Biochemist: The target is a bacterial methylated-DNA--[protein]-cysteine S-methyltransferase.

Target sequence: MTKFQKKIYNFVSAIPKGKTASYKEVATAIGHPKAYRAVGNALNCNPQIGVIPCHRVIKSNGQIGNYVLGVKKKLELLSKERVKNS

Starting antibody Fv, numbered sequentially along each chain: VH: QVQLQESGPGLVKPSQTLSLTCTVSGGSITSSDYYWSWIRQPPGKGLEWIGVIDYDGDTNYSPSLKSRVSISWDTSKNQFSLKLSSVTPADTAVYYCARRDVNRFFGGLDYWGQGTMVTVSS VL: QSALTQPPSVSGTPGQSVTISCAGANNDDFFISYVSWYQQLPGTAPKLMIYKDNTRPSGIPDRFSGSKSGNTASLTISGLQAEDEADYYCASLYGSSGWVFGTGTKLTVL

Modelled complex:
Amino acid sequence: MTKFQKKIYNFVSAIPKGKTASYKEVATAIGHPKAYRAVGNALNCNPQIGVIPCHRVIKSNGQIGNYVLGVKKKLELLSKERVKNS
Amino acid sequence: QVQLQESGPGLVKPSQTLSLTCTVSGGSITSSDYYWSWIRQPPGKGLEWIGVIDYDGDTNYSPSLKSRVSISWDTSKNQFSLKLSSVTPADTAVYYCARRDVNRFFGGLDYWGQGTMVTVSS
Amino acid sequence: QSALTQPPSVSGTPGQSVTISCAGANNDDFFISYVSWYQQLPGTAPKLMIYKDNTRPSGIPDRFSGSKSGNTASLTISGLQAEDEADYYCASLYGSSGWVFGTGTKLTVL
């Protein structure tokens, strides 16, 4: 696991249930503000699916984006967590 | 305004279970806007996070205490509680309950109780 | 453990600015996320002063400001006043294990 991946998983693990962050917000928070595609790649390599809540990371325009277990499962998880999109 | 108040015994004998309750007024503990935490501070020392209960009743605990700690709630009384088993004098501290506003994103603990001193001694 | 290191004490005179640092461990296995800052007056519960690195809750004077650069966060208090004498703690969310508090800093106003 790279230092870059560790930063991403630590930040994403801190996203509260019922809230989301954008890929761009994750990239900015870990000190690499232009690396949002690389953030997406790291989340697809999630070593602990269901433990590291990568489903809480969505696009800045509000679109869901990809998920390692598919977009339908991502939507189910967000709905179960009562995500309030604003 | 929301208020938090700790209650429970101030003296606990070694090997027993420390049990504290936080009563919340002015807001609901089941609101999806908030998580609810326990924190402690040994005399003359710094703050130590113990654990949290979220708005679904799911818990997460400090790794150093996880084997001995349980947090629960009684939503009908708007209360959440801490149990710490097998206490030693090292568990002597002021114990605080606190609220986290998860709508303010990754915010801190915005409301705290006044704290209650718990002494572990024979 | 003590993953967030603060200076044990800082001091200043009324009207000056002081800065309190909060540094993640110098090994590469710990790094801070969003940081909050707490003021603890003697004999009282902590009070939230800053959250999300640099945001003030309502009612906190703008002479309290926060910043973060790399793995170090800072609290700056400008226009120092006698009532600012307190202990100050940073805190960060760390992985799924929850909050990590800094070691604490005693601020003395001379």

The structures and binding effects we discuss all come from computation, not measurement.

The first round changes H:Tyr55 to Arg and H:Asp58 to Tyr, with H: and L: marking the antibody's heavy and light chains. What do they touch?

Structural biologist: In CDR-H2, H:Tyr55 hydrogen-bonds to the target's backbone at Lys17, Gly18 and Glu81 and rests against Lys17 and Arg82, while H:Asp58 forms a salt bridge with Lys17. The modelled interface deteriorates, leaving no reliable pose. Adding positive charge and removing an acid probably suits this basic patch poorly. The starting design remains our template.

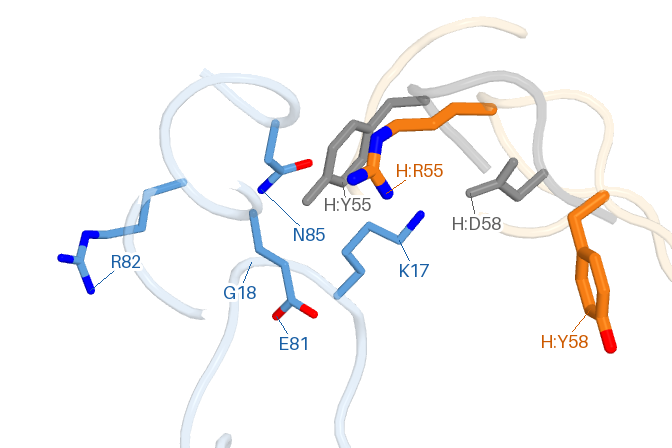
H:Tyr55 to Arg and H:Asp58 to Tyr near Lys17, Glu81 and Arg82, with old side chains gray, new ones orange and target residues blue. In every panel, a dashed line is a polar contact in that particular model; the text follows the consensus of the predictions, so the two can differ.

Biochemist: What about H:Phe106 to Tyr, L:Tyr34 to Glu and L:Tyr94 to Ala?

Structural biologist: H:Phe106 covers the target's Phe11, Ala14, Ile15 and Pro16; L:Tyr34 meets Phe11, and L:Tyr94 meets Asn10. The combination is expected to hurt, and its placement is uncertain. It may bring too much polarity to a greasy surface.

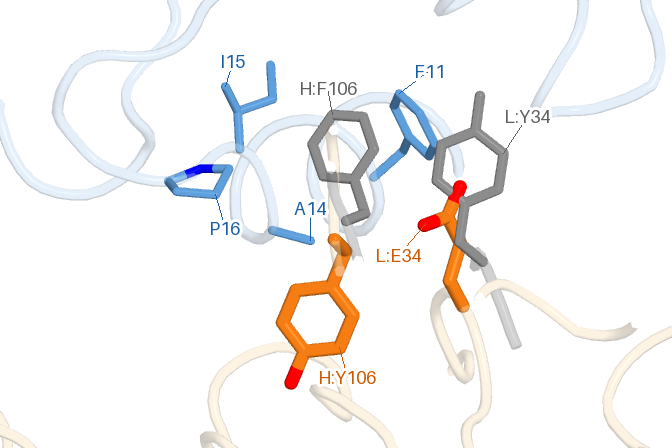
H:Phe106 to Tyr and L:Tyr34 to Glu beside Phe11, Ala14, Ile15 and Pro16.

Biochemist: And H:Ser32 to Leu, H:Phe105 to Trp and L:Ser33 to Ile?

Structural biologist: The old residues only graze the target: H:Ser32 at Lys84, H:Phe105 at Pro16, L:Ser33 at Asn10 and Phe11. The modelled interface improves, making this the template. H:Leu32 reaches Arg82, and L:Ile33 covers Asn10, Phe11 and Ala14. H:Trp105 spreads over Phe11, Ala14, Ile15, Pro16 and Lys19, taking the first three from H:Phe106. L:Ser96 gains a backbone bond to Ser13. Burying more nonpolar surface probably helps, though the changes share the credit.

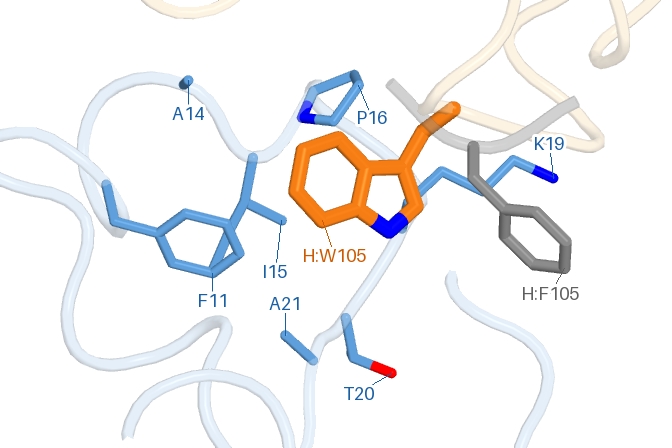
H:Phe105 to Trp among Phe11, Ala14, Ile15, Pro16 and Lys19.

Biochemist: How do H:Tyr35 to Arg and H:Asp56 to Val fare?

Structural biologist: H:Tyr35 lies against Pro16 and bonds to the Lys17 backbone; H:Asp56 pairs with Lys17 and Arg82. These changes are expected to hurt badly, and no dependable pose emerges. Again, the binder may be growing too positive for this patch.

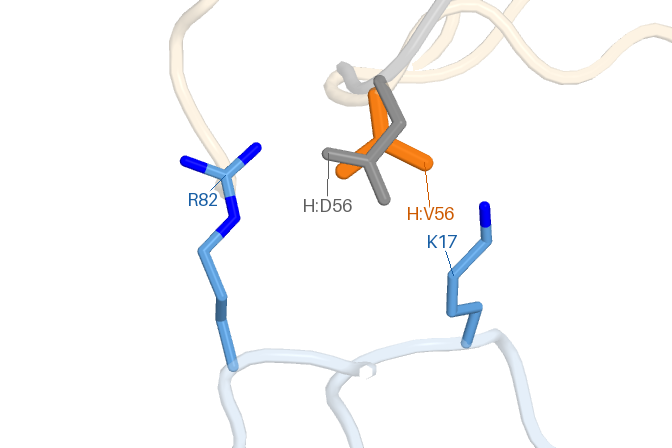
H:Asp56 to Val near Lys17 and Arg82, overlaid on the earlier pose.

Biochemist: Next come L:Phe31 to Ile and L:Gly95 to Leu.

Structural biologist: L:Phe31 spans Lys3, Lys6, Lys7 and Asn10 along a target helix, its backbone bonding to Asn10. L:Gly95 brushes Ser13 and Ala14. Here the modelled interface deteriorates. L:Ile31 keeps only Lys7, L:Leu95 adds little, and L:Ile33 loses Ala14. A broad ring likely covers the lysines' carbon chains better.

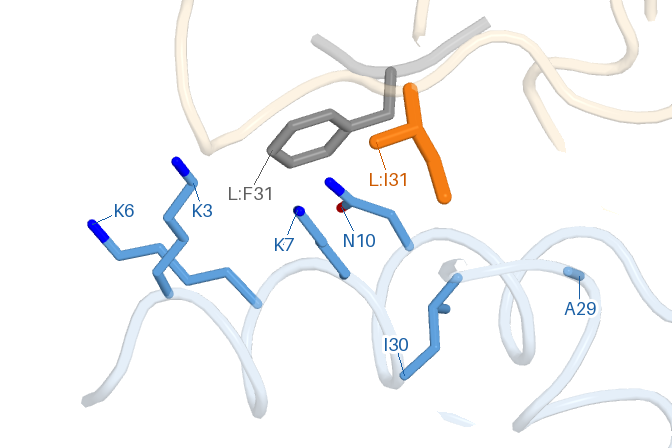
L:Phe31 to Ile beside Lys3, Lys6, Lys7 and Asn10.

Biochemist: What happens with H:Tyr35 to Trp, H:Arg100 to Tyr and L:Gly95 to Ala?

Structural biologist: H:Tyr35 holds Pro16 and Lys17, whereas H:Arg100 only skims Ala14 and Pro16, and L:Gly95 skims Ser13 and Ala14. The modelled interface deteriorates sharply. Crowding near Pro16 is possible, but there is no trustworthy structure to show it.

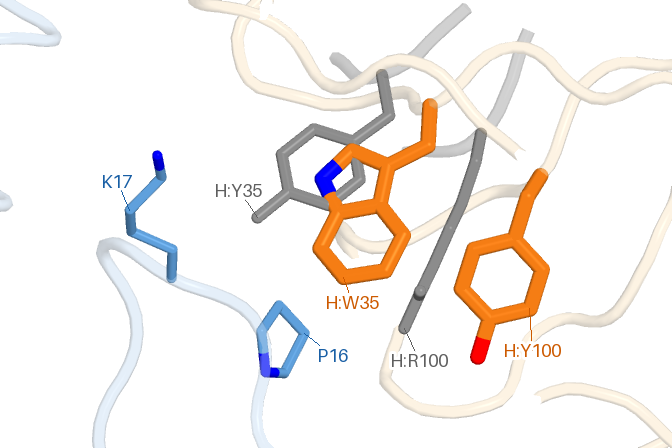
H:Tyr35 to Trp and H:Arg100 to Tyr near Pro16 and Lys17.

Biochemist: And H:Asp58 to Tyr with L:Ile33 to Met?

Structural biologist: H:Asp58 pairs with Lys17, and L:Ile33 sits on Asn10, Phe11 and Ala14. This is expected to hurt considerably, with the pose unresolved. Losing the salt bridge is a plausible cause, although neither change is isolated.

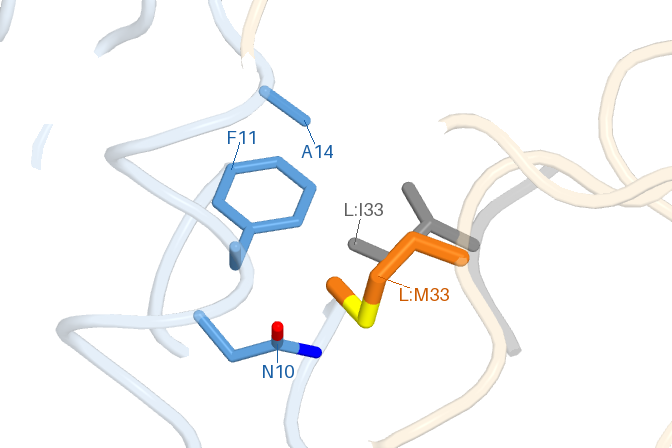
L:Ile33 to Met beside Asn10, Phe11 and Ala14.

Biochemist: Suppose we take L:Phe31 to Ala and L:Gly95 to Ser?

Structural biologist: That replaces the ring lying across Lys3, Lys6, Lys7 and Asn10, and the glycine near Ser13 and Ala14. The modelled interface deteriorates and no clear pose forms. Alanine presumably covers too little of the helix.

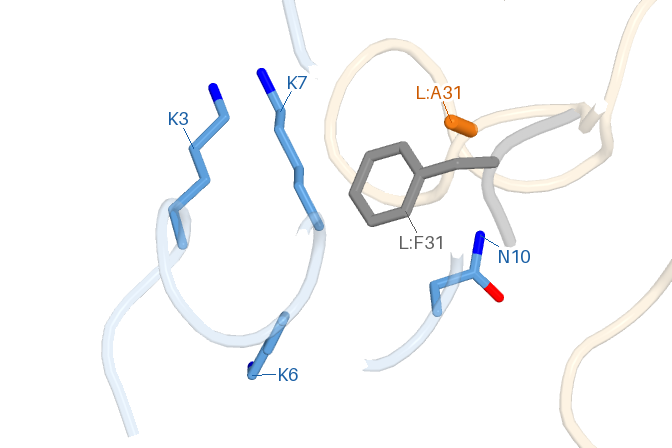
L:Phe31 to Ala near Lys3, Lys6, Lys7 and Asn10.

Biochemist: This round pairs H:Asn103 to Tyr with L:Ile33 to Met.

Structural biologist: H:Asn103 hydrogen-bonds to Lys19, while L:Ile33 touches Asn10, Phe11 and Ala14. The pair is expected to hurt. Yet methionine keeps all three neighbours, and H:Tyr103 still bonds to Lys19 through backbone, so the contacts offer little explanation.

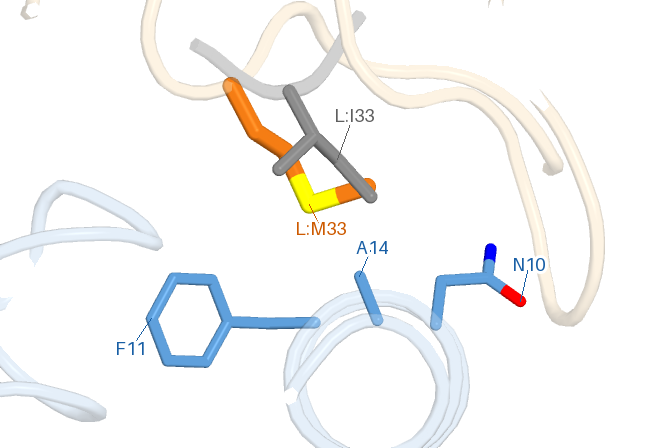
L:Ile33 to Met against Asn10, Phe11 and Ala14.

Biochemist: What of H:Asp56 to Gln and H:Val102 to Ile?

Structural biologist: H:Asp56 has salt bridges to Lys17 and Arg82, and H:Val102 rests on Pro16. Together they are expected to help, and both enter the template. H:Gln56 hydrogen-bonds to Lys17 and the Lys80 backbone; H:Ile102 stays on Pro16, though H:Tyr55 leaves Arg82. Glutamine's longer reach or isoleucine's extra carbon may outweigh the lost salt bridges.

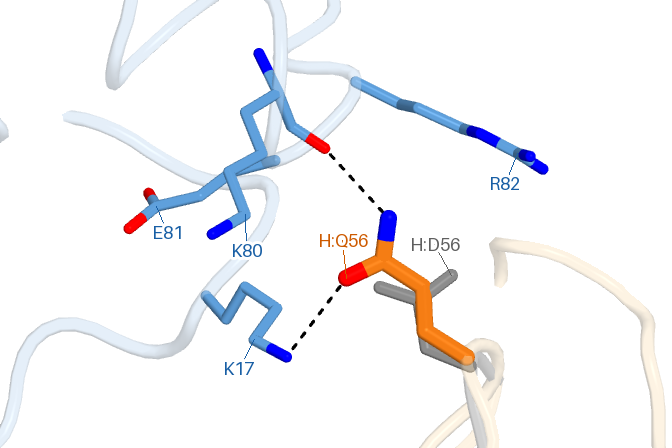
H:Asp56 to Gln among Lys17, Lys80, Glu81 and Arg82.

Biochemist: Then H:Thr30 to Ser and H:Tyr55 to His?

Structural biologist: H:Thr30 has no stable partner. H:Tyr55 leans on Lys17 and bonds to the backbone of Lys17, Gly18 and Glu81. The modelled interface deteriorates. Histidine still leans on Lys17 but keeps only the Glu81 bond, and H:Ser30 stays unengaged. H:Gln56 gains packing against Lys17 and Glu81, while L:Asp28 loses packing against Lys3. Perhaps too little replaces the missing bonds here.

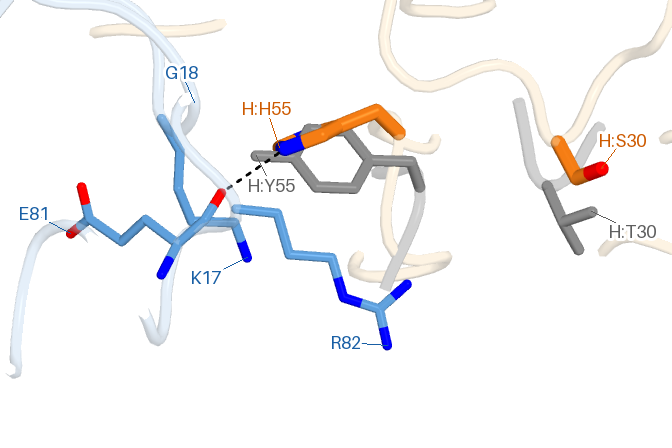
H:Tyr55 to His and H:Thr30 to Ser near Lys17, Gly18 and Glu81.

Biochemist: How about L:Tyr34 to Phe and L:Ser96 to Met?

Structural biologist: L:Tyr34 contacts Phe11, and L:Ser96 bonds to Ser13, backbone to backbone. These are expected to hurt. Both contacts survive and methionine reaches Val51, but L:Phe31 loses Lys6 and L:Ile33 loses Asn10. CDR-L1 may be sitting less snugly on the helix.

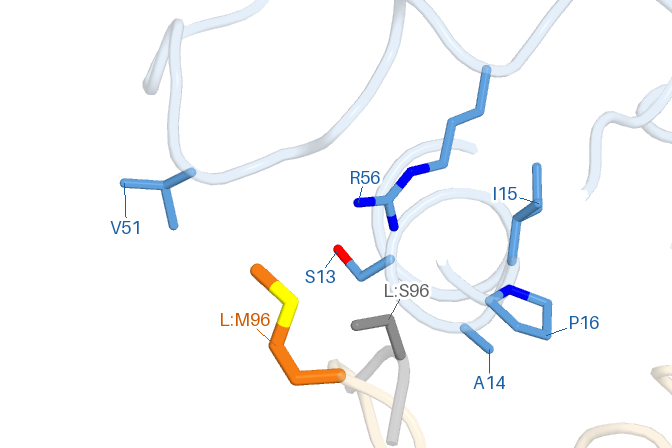
L:Ser96 to Met near Ser13, Ala14 and Val51.

Biochemist: Now H:Gln56 to Asp, H:Trp105 to Tyr and L:Ile33 to Ser.

Structural biologist: H:Gln56 bonds to Lys17 and Lys80, H:Trp105 lies on Thr20 and Ala21 in this template's model, and L:Ile33 covers Asn10, Phe11 and Ala14. The modelled interface deteriorates steeply. H:Asp56 recovers both salt bridges and H:Tyr105 bonds to the Thr20 backbone, but L:Ser33 hardly reaches the target. L:Phe31 loses its packing on Asn10, and L:Ser96 its Ser13 bond. The new polar contacts apparently cannot repay the lost packing.

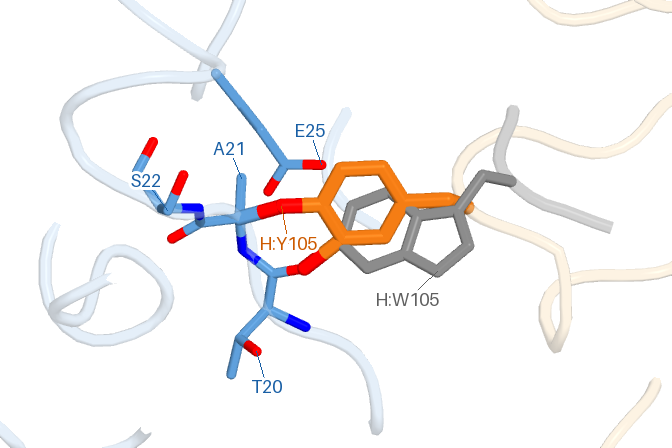
H:Trp105 to Tyr beside Thr20 and Ala21.

Biochemist: What do H:Tyr55 to Trp and H:Asp58 to Leu do?

Structural biologist: Both old residues engage Lys17, and the tyrosine also bonds to Gly18 and Glu81. The changes are expected to hurt severely, and yield no credible pose. A bulkier ring and a missing acid probably leave Lys17 poorly accommodated.

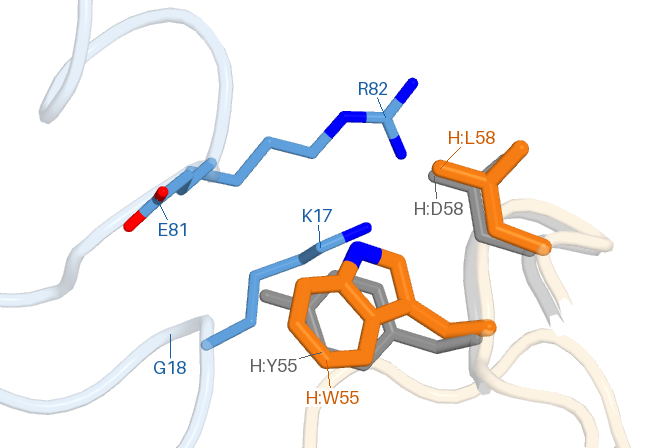
H:Tyr55 to Trp and H:Asp58 to Leu near Lys17, Gly18 and Glu81, overlaid on the earlier pose.

Biochemist: And L:Asp29 to Gln with L:Ser96 to Phe?

Structural biologist: L:Asp29 forms a salt bridge with Lys6, and L:Ser96 has its backbone bond to Ser13. The modelled interface deteriorates greatly, with no settled placement. Lost charge pairing or crowding by the ring could be responsible.

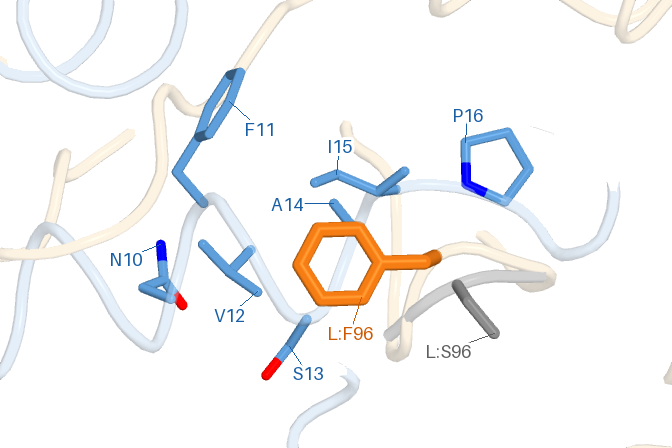
L:Ser96 to Phe near Ser13, Ala14 and Ile15, overlaid on the earlier pose.

Biochemist: Consider H:Tyr35 to Gln, H:Asn103 to Ile and L:Ser96 to Glu.

Structural biologist: H:Tyr35 engages Pro16 and Lys17, H:Asn103 bonds to Lys19, and L:Ser96 to Ser13. The set is expected to hurt a great deal. Several hydrogen bonds are at risk, but without a reliable pose the cause stays open.

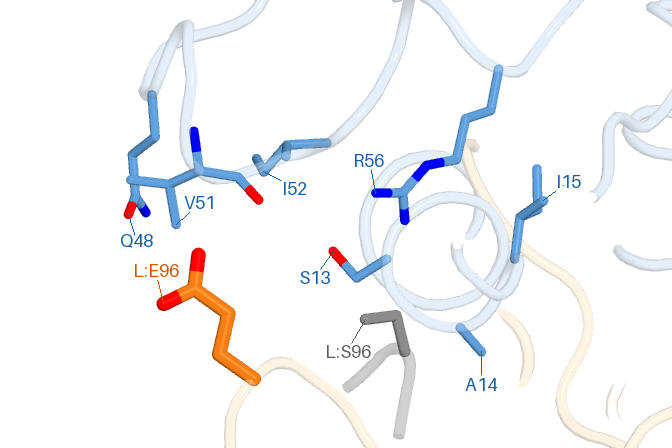
L:Ser96 to Glu near Ser13, Ala14 and Val51, overlaid on the earlier pose.

Biochemist: What about H:Tyr35 to Asn with H:Tyr55 to His?

Structural biologist: H:Tyr35 touches Pro16 and the Lys17 backbone; H:Tyr55 bonds to Lys17, Gly18 and Glu81. The modelled interface improves, so this becomes the template. H:Asn35 makes no lasting contact, but H:His55 lies against Lys17 and Lys84, keeps the Glu81 bond and adds a backbone bond to Asn85. H:Thr30 and framework H:Trp73 also meet Asn85, and H:Gln56 bonds to the Val83 backbone, though L:Phe31 loses Lys6. The two smaller residues may let the target's tail settle closer. Histidine fared differently alongside H:Ser30 and H:Tyr35, so its value seems to depend on context.

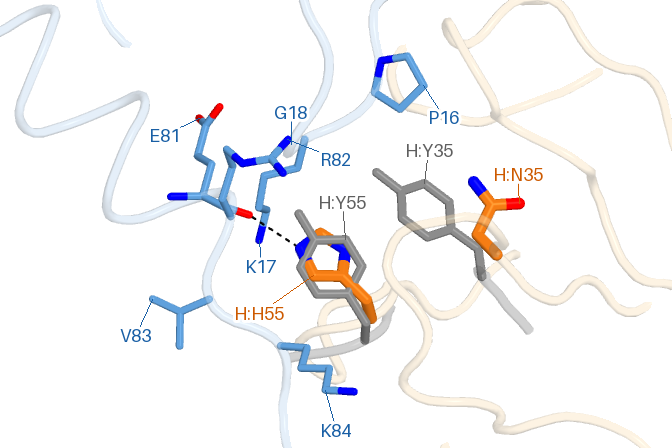
H:Tyr55 to His and H:Tyr35 to Asn near Pro16, Lys17, Glu81 and Lys84.

Biochemist: Which design is best overall?

Structural biologist: That one, carrying H:Leu32, H:Asn35, H:His55, H:Gln56, H:Ile102, H:Trp105 and L:Ile33. It is predicted to be far better than the start, with moderate confidence in its interface.

Final sequence: VH: QVQLQESGPGLVKPSQTLSLTCTVSGGSITSLDYNWSWIRQPPGKGLEWIGVIDHQGDTNYSPSLKSRVSISWDTSKNQFSLKLSSVTPADTAVYYCARRDINRWFGGLDYWGQGTMVTVSS VL: QSALTQPPSVSGTPGQSVTISCAGANNDDFFIIYVSWYQQLPGTAPKLMIYKDNTRPSGIPDRFSGSKSGNTASLTISGLQAEDEADYYCASLYGSSGWVFGTGTKLTVL

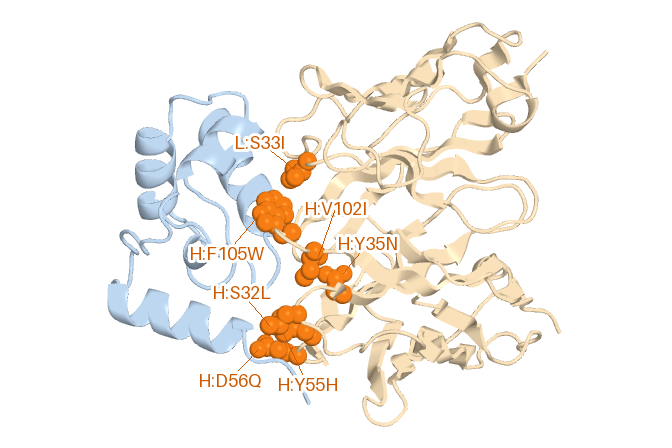
The whole final complex, with the target pale blue, the binder pale orange and side chains that differ from the start as orange spheres.

Biochemist: So what does this target want from a binder?

Structural biologist: The predictions favor large nonpolar side chains over its Phe11, Ala14, Ile15 and Pro16, supplied by H:Trp105, H:Ile102, L:Ile33, L:Tyr34 and L:Leu93, plus a ring at L:Phe31 against Lys7 and Asn10. They favor acids facing the surrounding lysines: H:Asp54 and H:Asp58 at Lys17, H:Asp33 at Lys19, L:Asp28 at Lys3 and L:Asp29 at Lys6. Toward the target's C-terminus, they favor polar residues that reach its backbone, namely H:Gln56, H:Thr30 and H:His55, the last in company with H:Asn35.

They argue against adding arginine near Lys17, removing H:Asp58, shrinking L:Phe31 or L:Ile33, and enlarging L:Gly95 or L:Ser96. Since every round combined changes, these preferences for individual positions remain inferences.